# Side chain by side chain: a nanobody against YazB

YazB is a helix-turn-helix transcriptional regulator from Bacillales, and the sequence used here may represent just one domain. The site lay near its N-terminus, on a helix and the loops to either side. No binding was measured: every structure and outcome below came from computational prediction.

Target: MEKFDLAPRIRAFRKLKGYTQTELAEKMGVSVSIIGAIERGTRHADAKTLNRIAEVLGLDPDEIGTPGSARKEWNS

Starting nanobody (VHH): QVQLAESGGGLVQPGGSLRLSCSASGGFSSLLVVGWYRQAPGKQRELVASILMISGSITNYADSVKGRFTISRDNVEKRVYLEMNNLKPEDTAVYYCNAYSDRADYWGQGTQVTVSS

Predicted structure:
Amino acid sequence: MEKFDLAPRIRAFRKLKGYTQTELAEKMGVSVSIIGAIERGTRHADAKTLNRIAEVLGLDPDEIGTPGSARKEWNS
Amino acid sequence: QVQLAESGGGLVQPGGSLRLSCSASGGFSSLLVVGWYRQAPGKQRELVASILMISGSITNYADSVKGRFTISRDNVEKRVYLEMNNLKPEDTAVYYCNAYSDRADYWGQGTQVTVSS
């Protein structure tokens, strides 16, 4: 988490929660290629997309780096 | 390159316990997430438990192992553990350690767990 590279953080949190890229894409209503590109860093994930990812994964958006969201008690 | 090694597998009777260990050479401090996966013959590999490495306390478990298995990490010994209690025949599988770091996934070679009377 000390590294601020968003792409590997998204993949780490998805893997933590046990979702495949396909499952995350289905929950978000997007193609799996979009999730893959975000995790590879070839597609930018804006704040709205990051909030949706956090919501689907049941995470605090601050854990993913989304501004303005409620914080959770956990070590970053 | 990170290299992972699993240990602690074996043959155990139903109701028994085992503790699996995953060690990482060449990059333990860079790991973002570590997970234990298992694969039984003829089945797909499935996530059993995972831990977020920066926190050490944020974890996830498959429903089939909740309350029986515990994942933890030890930053001093540079190991991730899976403590398995109340083992059942359906827990029989090869267990693999997976670590994700810097856009790469690393897998161990696996350790066999067999639960049989």

Residues are numbered sequentially along each chain, not by an antibody scheme. At the start, the nanobody's L32 and V33 in CDR1 lay against the helix, touching the target's P8, A12, K15 and L16 between them. In CDR2, L52 met the target's F13, L16 and W74. From CDR3, Y100 rested on the helix and D105 formed salt bridges with the target's R11 and K15.

Each mutant was built on, and compared with, the best design so far, called the template. All substitutions were in the nanobody.

## Y100→W's smaller cousin
## Y100→V/R103→K

This CDR3 pair was predicted to weaken binding sharply. Tyrosine had spanned the target's P8, R11, A12 and K15, whereas valine reached only A12 and K15, and the nanobody shifted. Position 103 had no steady contact either way, so the lost coverage seemed the likelier cause, though it was not isolated.

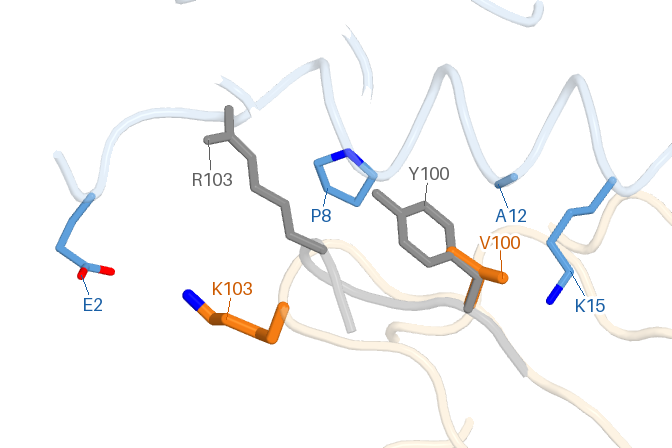
Y100→V/R103→K near target P8, A12 and K15, with the old binder overlaid on the new pose (old side chains gray, new orange, target residues blue). Only one of the repeated predictions is pictured each time, with dashes for its possible hydrogen bonds; the text follows the consensus of the predictions, so the two can differ.

## S29→D/M53→L/I54→F

Predicted binding strengthened, and this mutant became the template. In CDR2, position 54 left the target's W74 and settled its new ring against R9, A12 and F13, while neighboring L52 also exchanged W74 for A12. Neither D29 nor L53 touched the target steadily, and no single substitution could be credited.

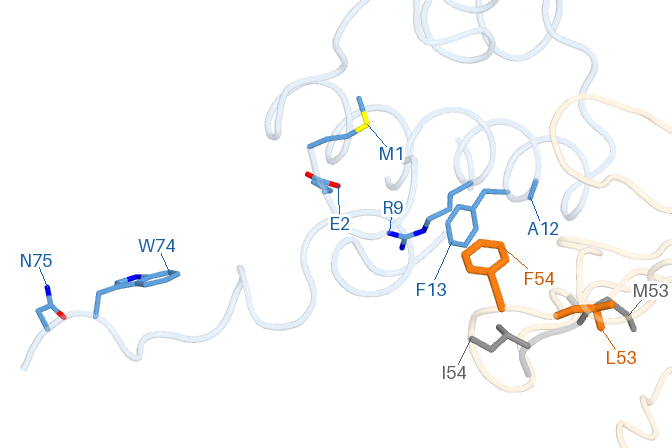
I54→F and M53→L, with target residues including R9, A12, F13 and W74.

## F54→I

Restoring isoleucine left predicted binding about the same, and the template kept F54. The smaller side chain held on to the target's R9 but lost A12 and F13. The ring's extra contacts therefore did not, by themselves, explain the preceding gain.

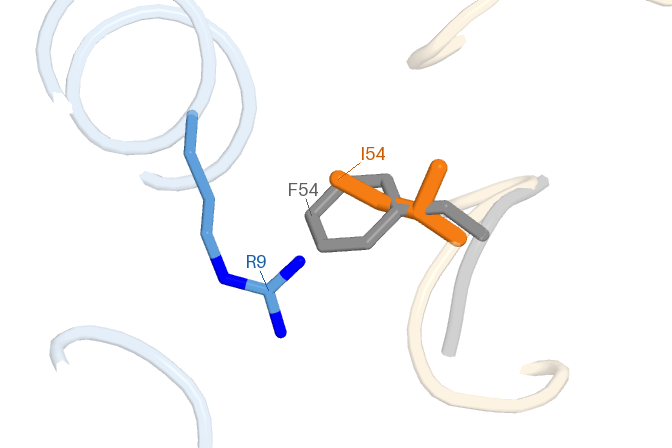
F54→I beside target R9, with the old binder overlaid on the new pose.

## L52→F

A ring at this CDR2 position was predicted to weaken binding. It touched the same target residues as leucine (A12, F13 and L16), but the nanobody's F54 lost A12 and F13. The two rings may have competed for one small hydrophobic patch.

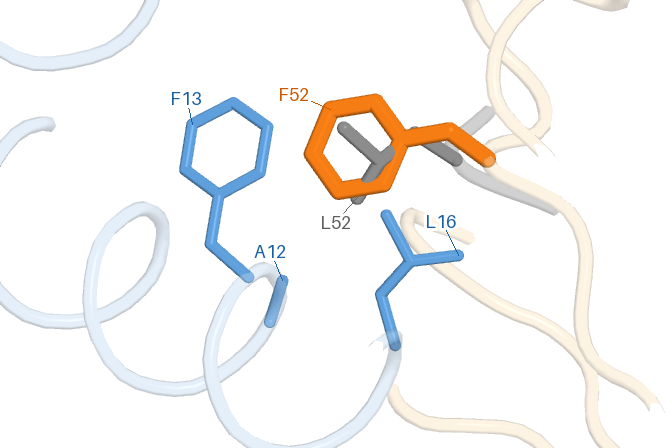
L52→F with target A12, F13 and L16.

## F54→I/T59→G/Y100→W

Together these were predicted to weaken binding greatly. The nanobody moved, leaving I54 just grazing the target's R71 and W100 on R11 and K15 without P8 or A12. G59 gained a backbone hydrogen bond to target K17, but L32, V33 and L52 each lost some packing. Since F54→I alone had been tolerated, the other substitutions were probably involved.

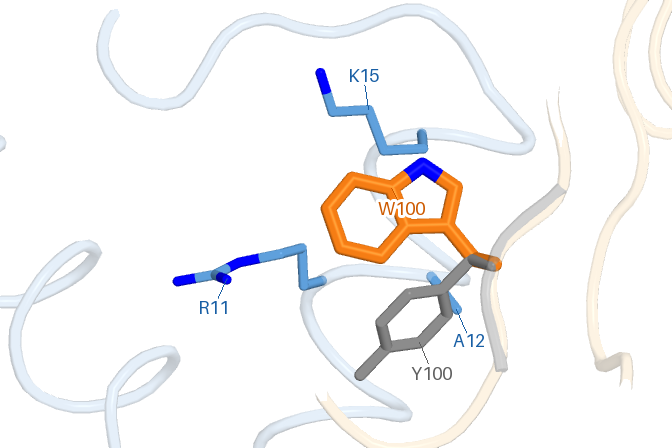
Y100→W near target R11, A12 and K15, with the old binder overlaid on the new pose.

## Y100→E

Glutamate made little difference to predicted binding and was not retained. It traded tyrosine's broad packing for salt bridges to the target's R11 and K15, while the nanobody's D105 lost its own bridge to R11. The new charge pairing, with wider packing by L32, may have offset those losses.

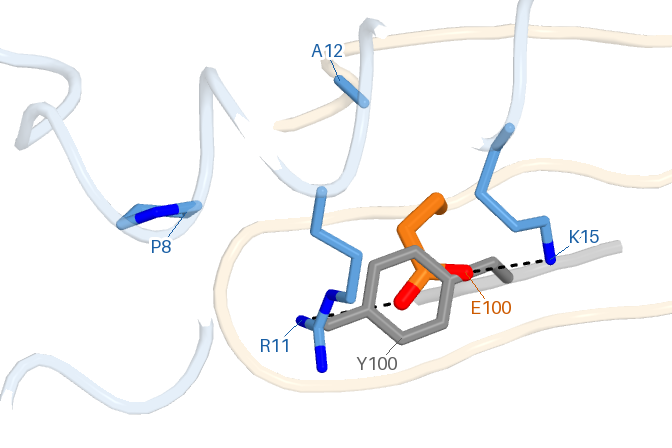
Y100→E with target P8, R11, A12 and K15.

## I51→D/L52→N/Y100→W

Modelled binding was far weaker, with no reliable docking position from which to read contacts. Two hydrophobic CDR2 residues had become polar, including the leucine covering the target's A12, F13 and L16. That was a plausible cost, but inseparable from the effect of the tryptophan.

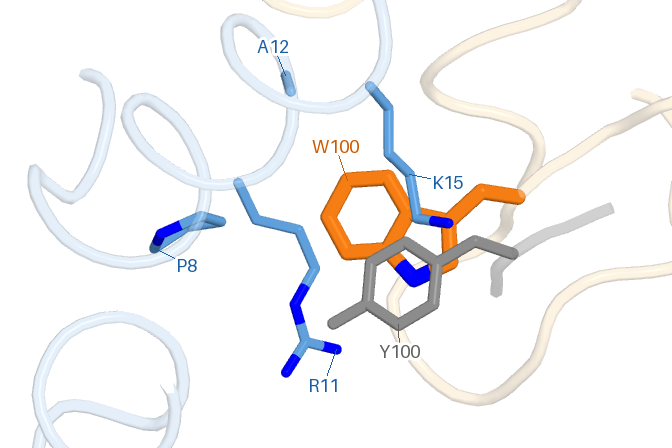
Y100→W with target P8, R11, A12 and K15.

## F54→D

Aspartate was predicted to weaken binding despite forming a salt bridge with the target's R9. Packing on A12 and F13 disappeared, as did the contact between the nanobody's I58 and target E63. Isoleucine had also missed A12 and F13 without penalty, suggesting that a charge was less welcome here than a nonpolar group.

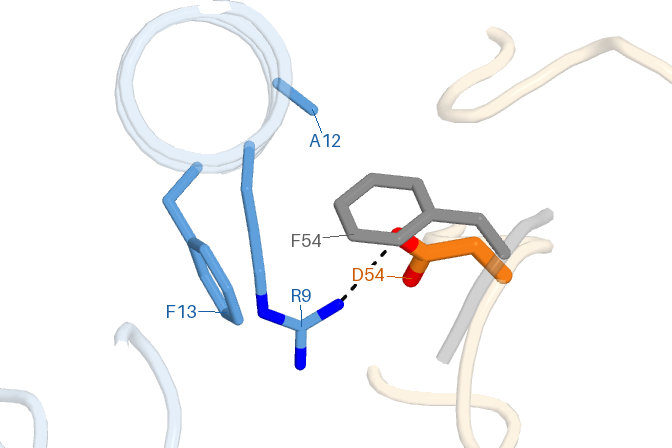
F54→D with target R9, A12 and F13.

## V33→W

This single CDR1 substitution brought a large drop in predicted binding. Tryptophan kept valine's contacts with the target's A12, K15 and L16 and even added a hydrogen bond to the K15 backbone. The contacts did not explain the loss, though so large a ring may have fitted poorly against the helix.

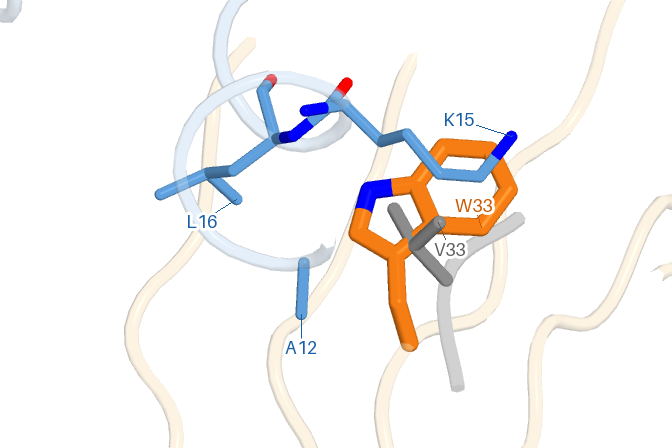
V33→W with target A12, K15 and L16.

## F54→D/R103→W

The pair was predicted to weaken binding, as F54→D had alone. D54 again paired with the target's R9. In this template R103 formed a salt bridge with target D5, which tryptophan exchanged for packing on A7, P8 and R40 without rescuing the mutant.

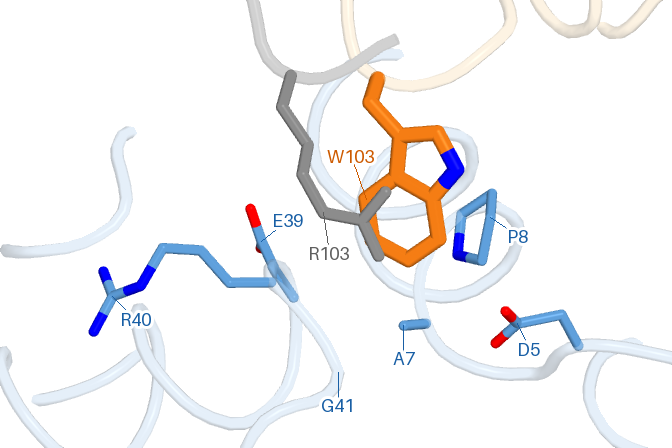
R103→W with target residues including D5, A7, P8 and R40.

## L52→T/F54→Y/D105→E

Predicted binding fell steeply, and the model could not place the nanobody with confidence. The substitutions made both CDR2 residues on the target's A12 and F13 more polar and lengthened the acid serving R11 and K15. Any of them could have contributed.

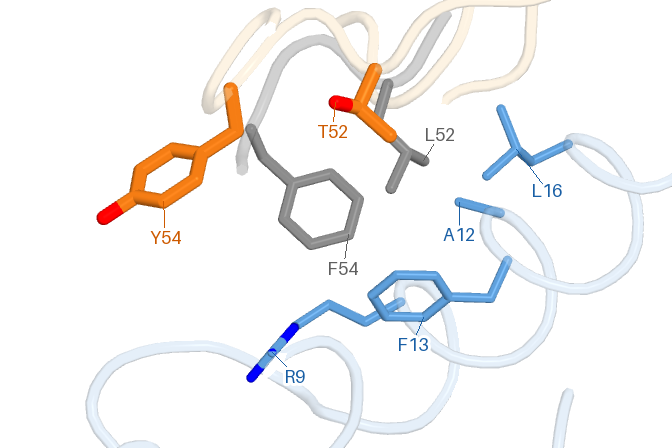
F54→Y and L52→T overlaid on the earlier design's pose, with target R9, A12, F13 and L16.

## D105→V

Removing this CDR3 acid was predicted to weaken binding severely. Valine could not form the salt bridges to the target's R11 and K15 and made no lasting contact. The nanobody's N98 also lost its hydrogen bond to K15, and Y100 came off P8 and R11, suggesting that D105 held the surrounding loop in place.

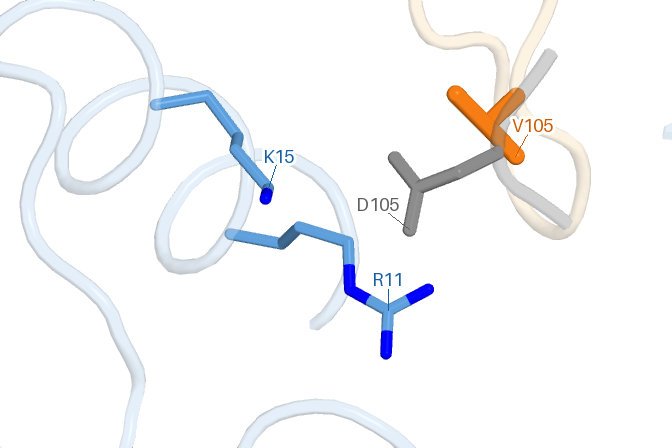
D105→V with target R11 and K15.

## F54→L/Y100→D/R103→V

This combination lowered predicted binding. Like glutamate before it, D100 paired with the target's R11 and K15 while D105 lost R11. This time, V103 also gave up the bridge to target D5, and L54 touched only F4. The individual costs could not be separated.

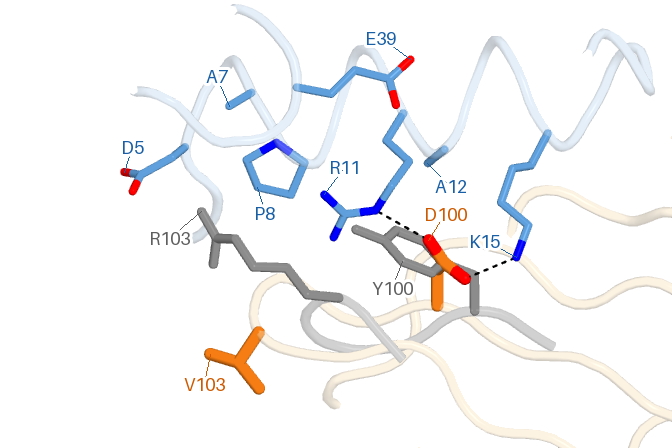
Y100→D and R103→V with target residues including D5, P8, R11 and K15.

## D102→E

Lengthening this CDR3 acid by one methylene was predicted to strengthen binding, making this the new template. Aspartate had made no steady contact, but glutamate reached the target's F4 and P8, and the nanobody's L32 added F4, R9 and A12. The extra packing apparently outweighed having a like charge near target D5.

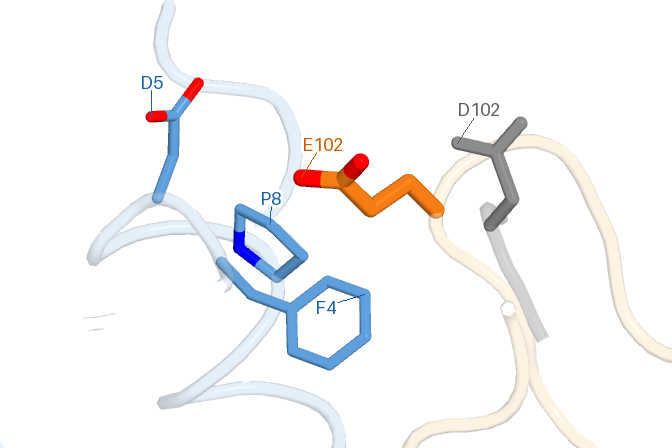
D102→E with target F4, D5 and P8.

## D29→V/S30→G/F54→L

These three were predicted to weaken binding drastically, leaving no trustworthy pose. In the template, D29 in CDR1 made a backbone hydrogen bond to the target's K3, S30 brushed F4, and F54 covered F4, R9, A12 and F13. A looser CDR1 or the missing ring might have been responsible.

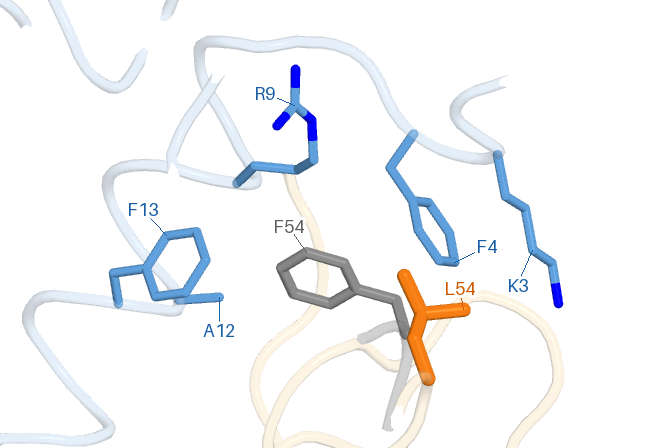
F54→L overlaid on the earlier design's pose, with target K3, F4, R9, A12 and F13.

## S55→G/A104→G

Two glycines, in CDR2 and CDR3, improved predicted binding and were carried into the template. Neither position had steady target contacts before or after, and E102 actually lost the target's F4. Contacts offered no explanation, although glycine's backbone freedom may have eased one or both loops.

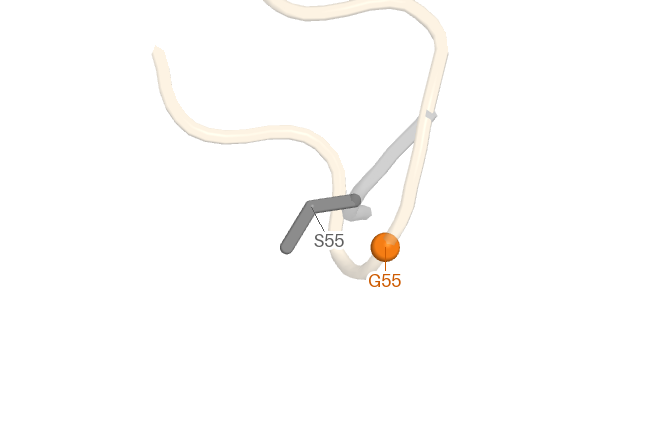
S55→G, with no target residue close enough to be drawn.

## L31→I/L52→F

A large loss of binding was predicted. F52 again kept leucine's target partners, while position 31 moved from the edge of the target's F4 to W74. E102 gained contacts, but CDR1 loosened: D29 lost target K3, L32 lost R9 and V33 lost K15. L52→F had been unfavorable alone and probably contributed here.

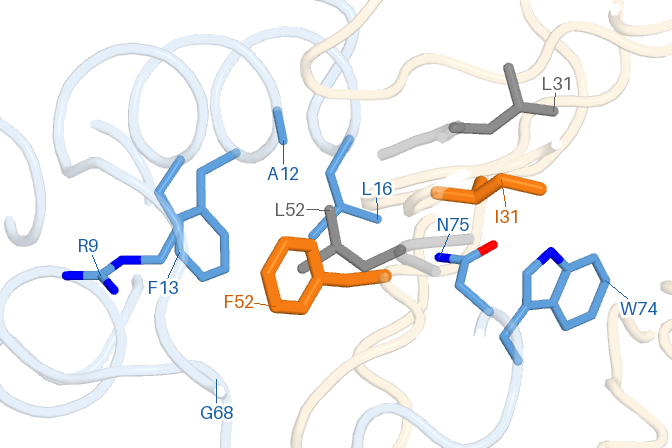
L52→F and L31→I with target residues including A12, F13, L16 and W74.

## S30→M

Predicted binding was essentially unchanged, so serine stayed. It had only skimmed the target's K3 and F4, and methionine merely skimmed F4, as might be expected at the rim of an interface.

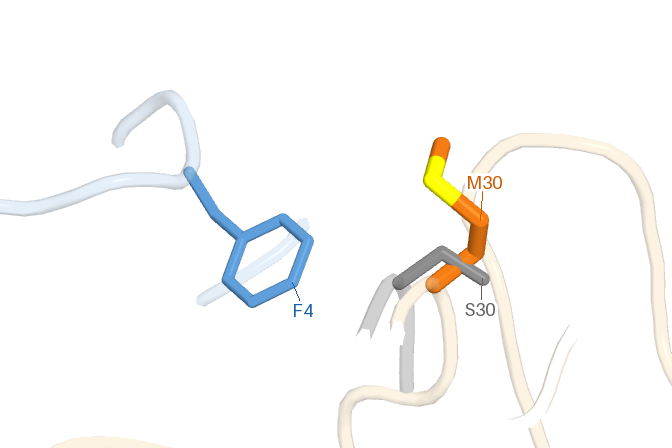
S30→M beside target F4.

## F54→L/I58→F/T59→W

This CDR2 trio was predicted to weaken binding substantially. F58 touched the target's F13 instead of L16 while keeping E63, W59 hardly reached L16, and L54 retained only R9. The pose shifted and CDR1 lost contacts with target K3, F4 and R9, perhaps because the added bulk displaced the nanobody.

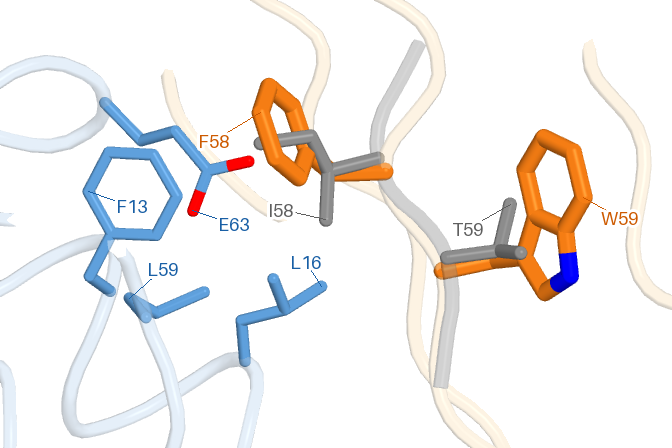
I58→F and T59→W with target F13, L16, L59 and E63.

## What YazB wants from a binder

The best design carried S29→D/M53→L/I54→F/S55→G/D102→E/A104→G. It had a confidently modelled interface and was predicted to bind far more strongly than the starting nanobody.

Final sequence: QVQLAESGGGLVQPGGSLRLSCSASGGFDSLLVVGWYRQAPGKQRELVASILLFGGSITNYADSVKGRFTISRDNVEKRVYLEMNNLKPEDTAVYYCNAYSERGDYWGQGTQVTVSS

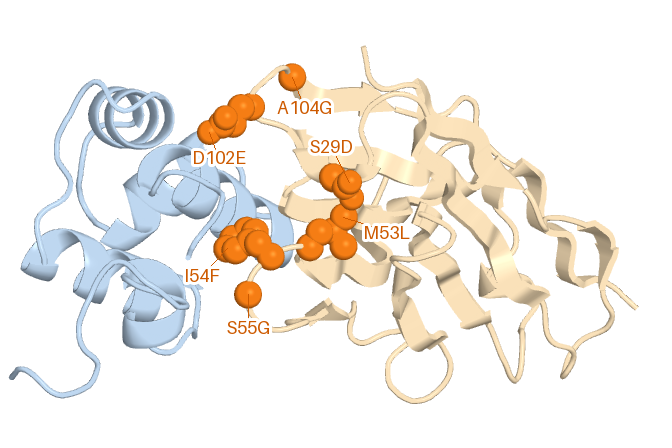
The final complex, with the target pale blue, the nanobody pale orange and side chains that differ from the start as orange spheres.

The predictions favored modest hydrophobic side chains along the target's P8, A12, F13 and L16, supplied by the nanobody's L32, V33 and L52. Position 54 suited a nonpolar residue, either phenylalanine or isoleucine. The nanobody's S50 and N60 hydrogen-bonded to the target's L16 backbone, although neither was varied.

At the target's R11 and K15, the predictions favored an acid: aspartate at nanobody position 105, supported by tyrosine or glutamate at 100. Glutamate at 102 was preferred to aspartate, probably for its reach, and the glycines at 55 and 104 helped as a pair.

The clearest things to avoid were large rings at 33 or 52, aspartate at 54 and a hydrophobic replacement for D105. An added hydrogen bond or salt bridge did not ensure stronger predicted binding when the side chain was otherwise ill suited to its place.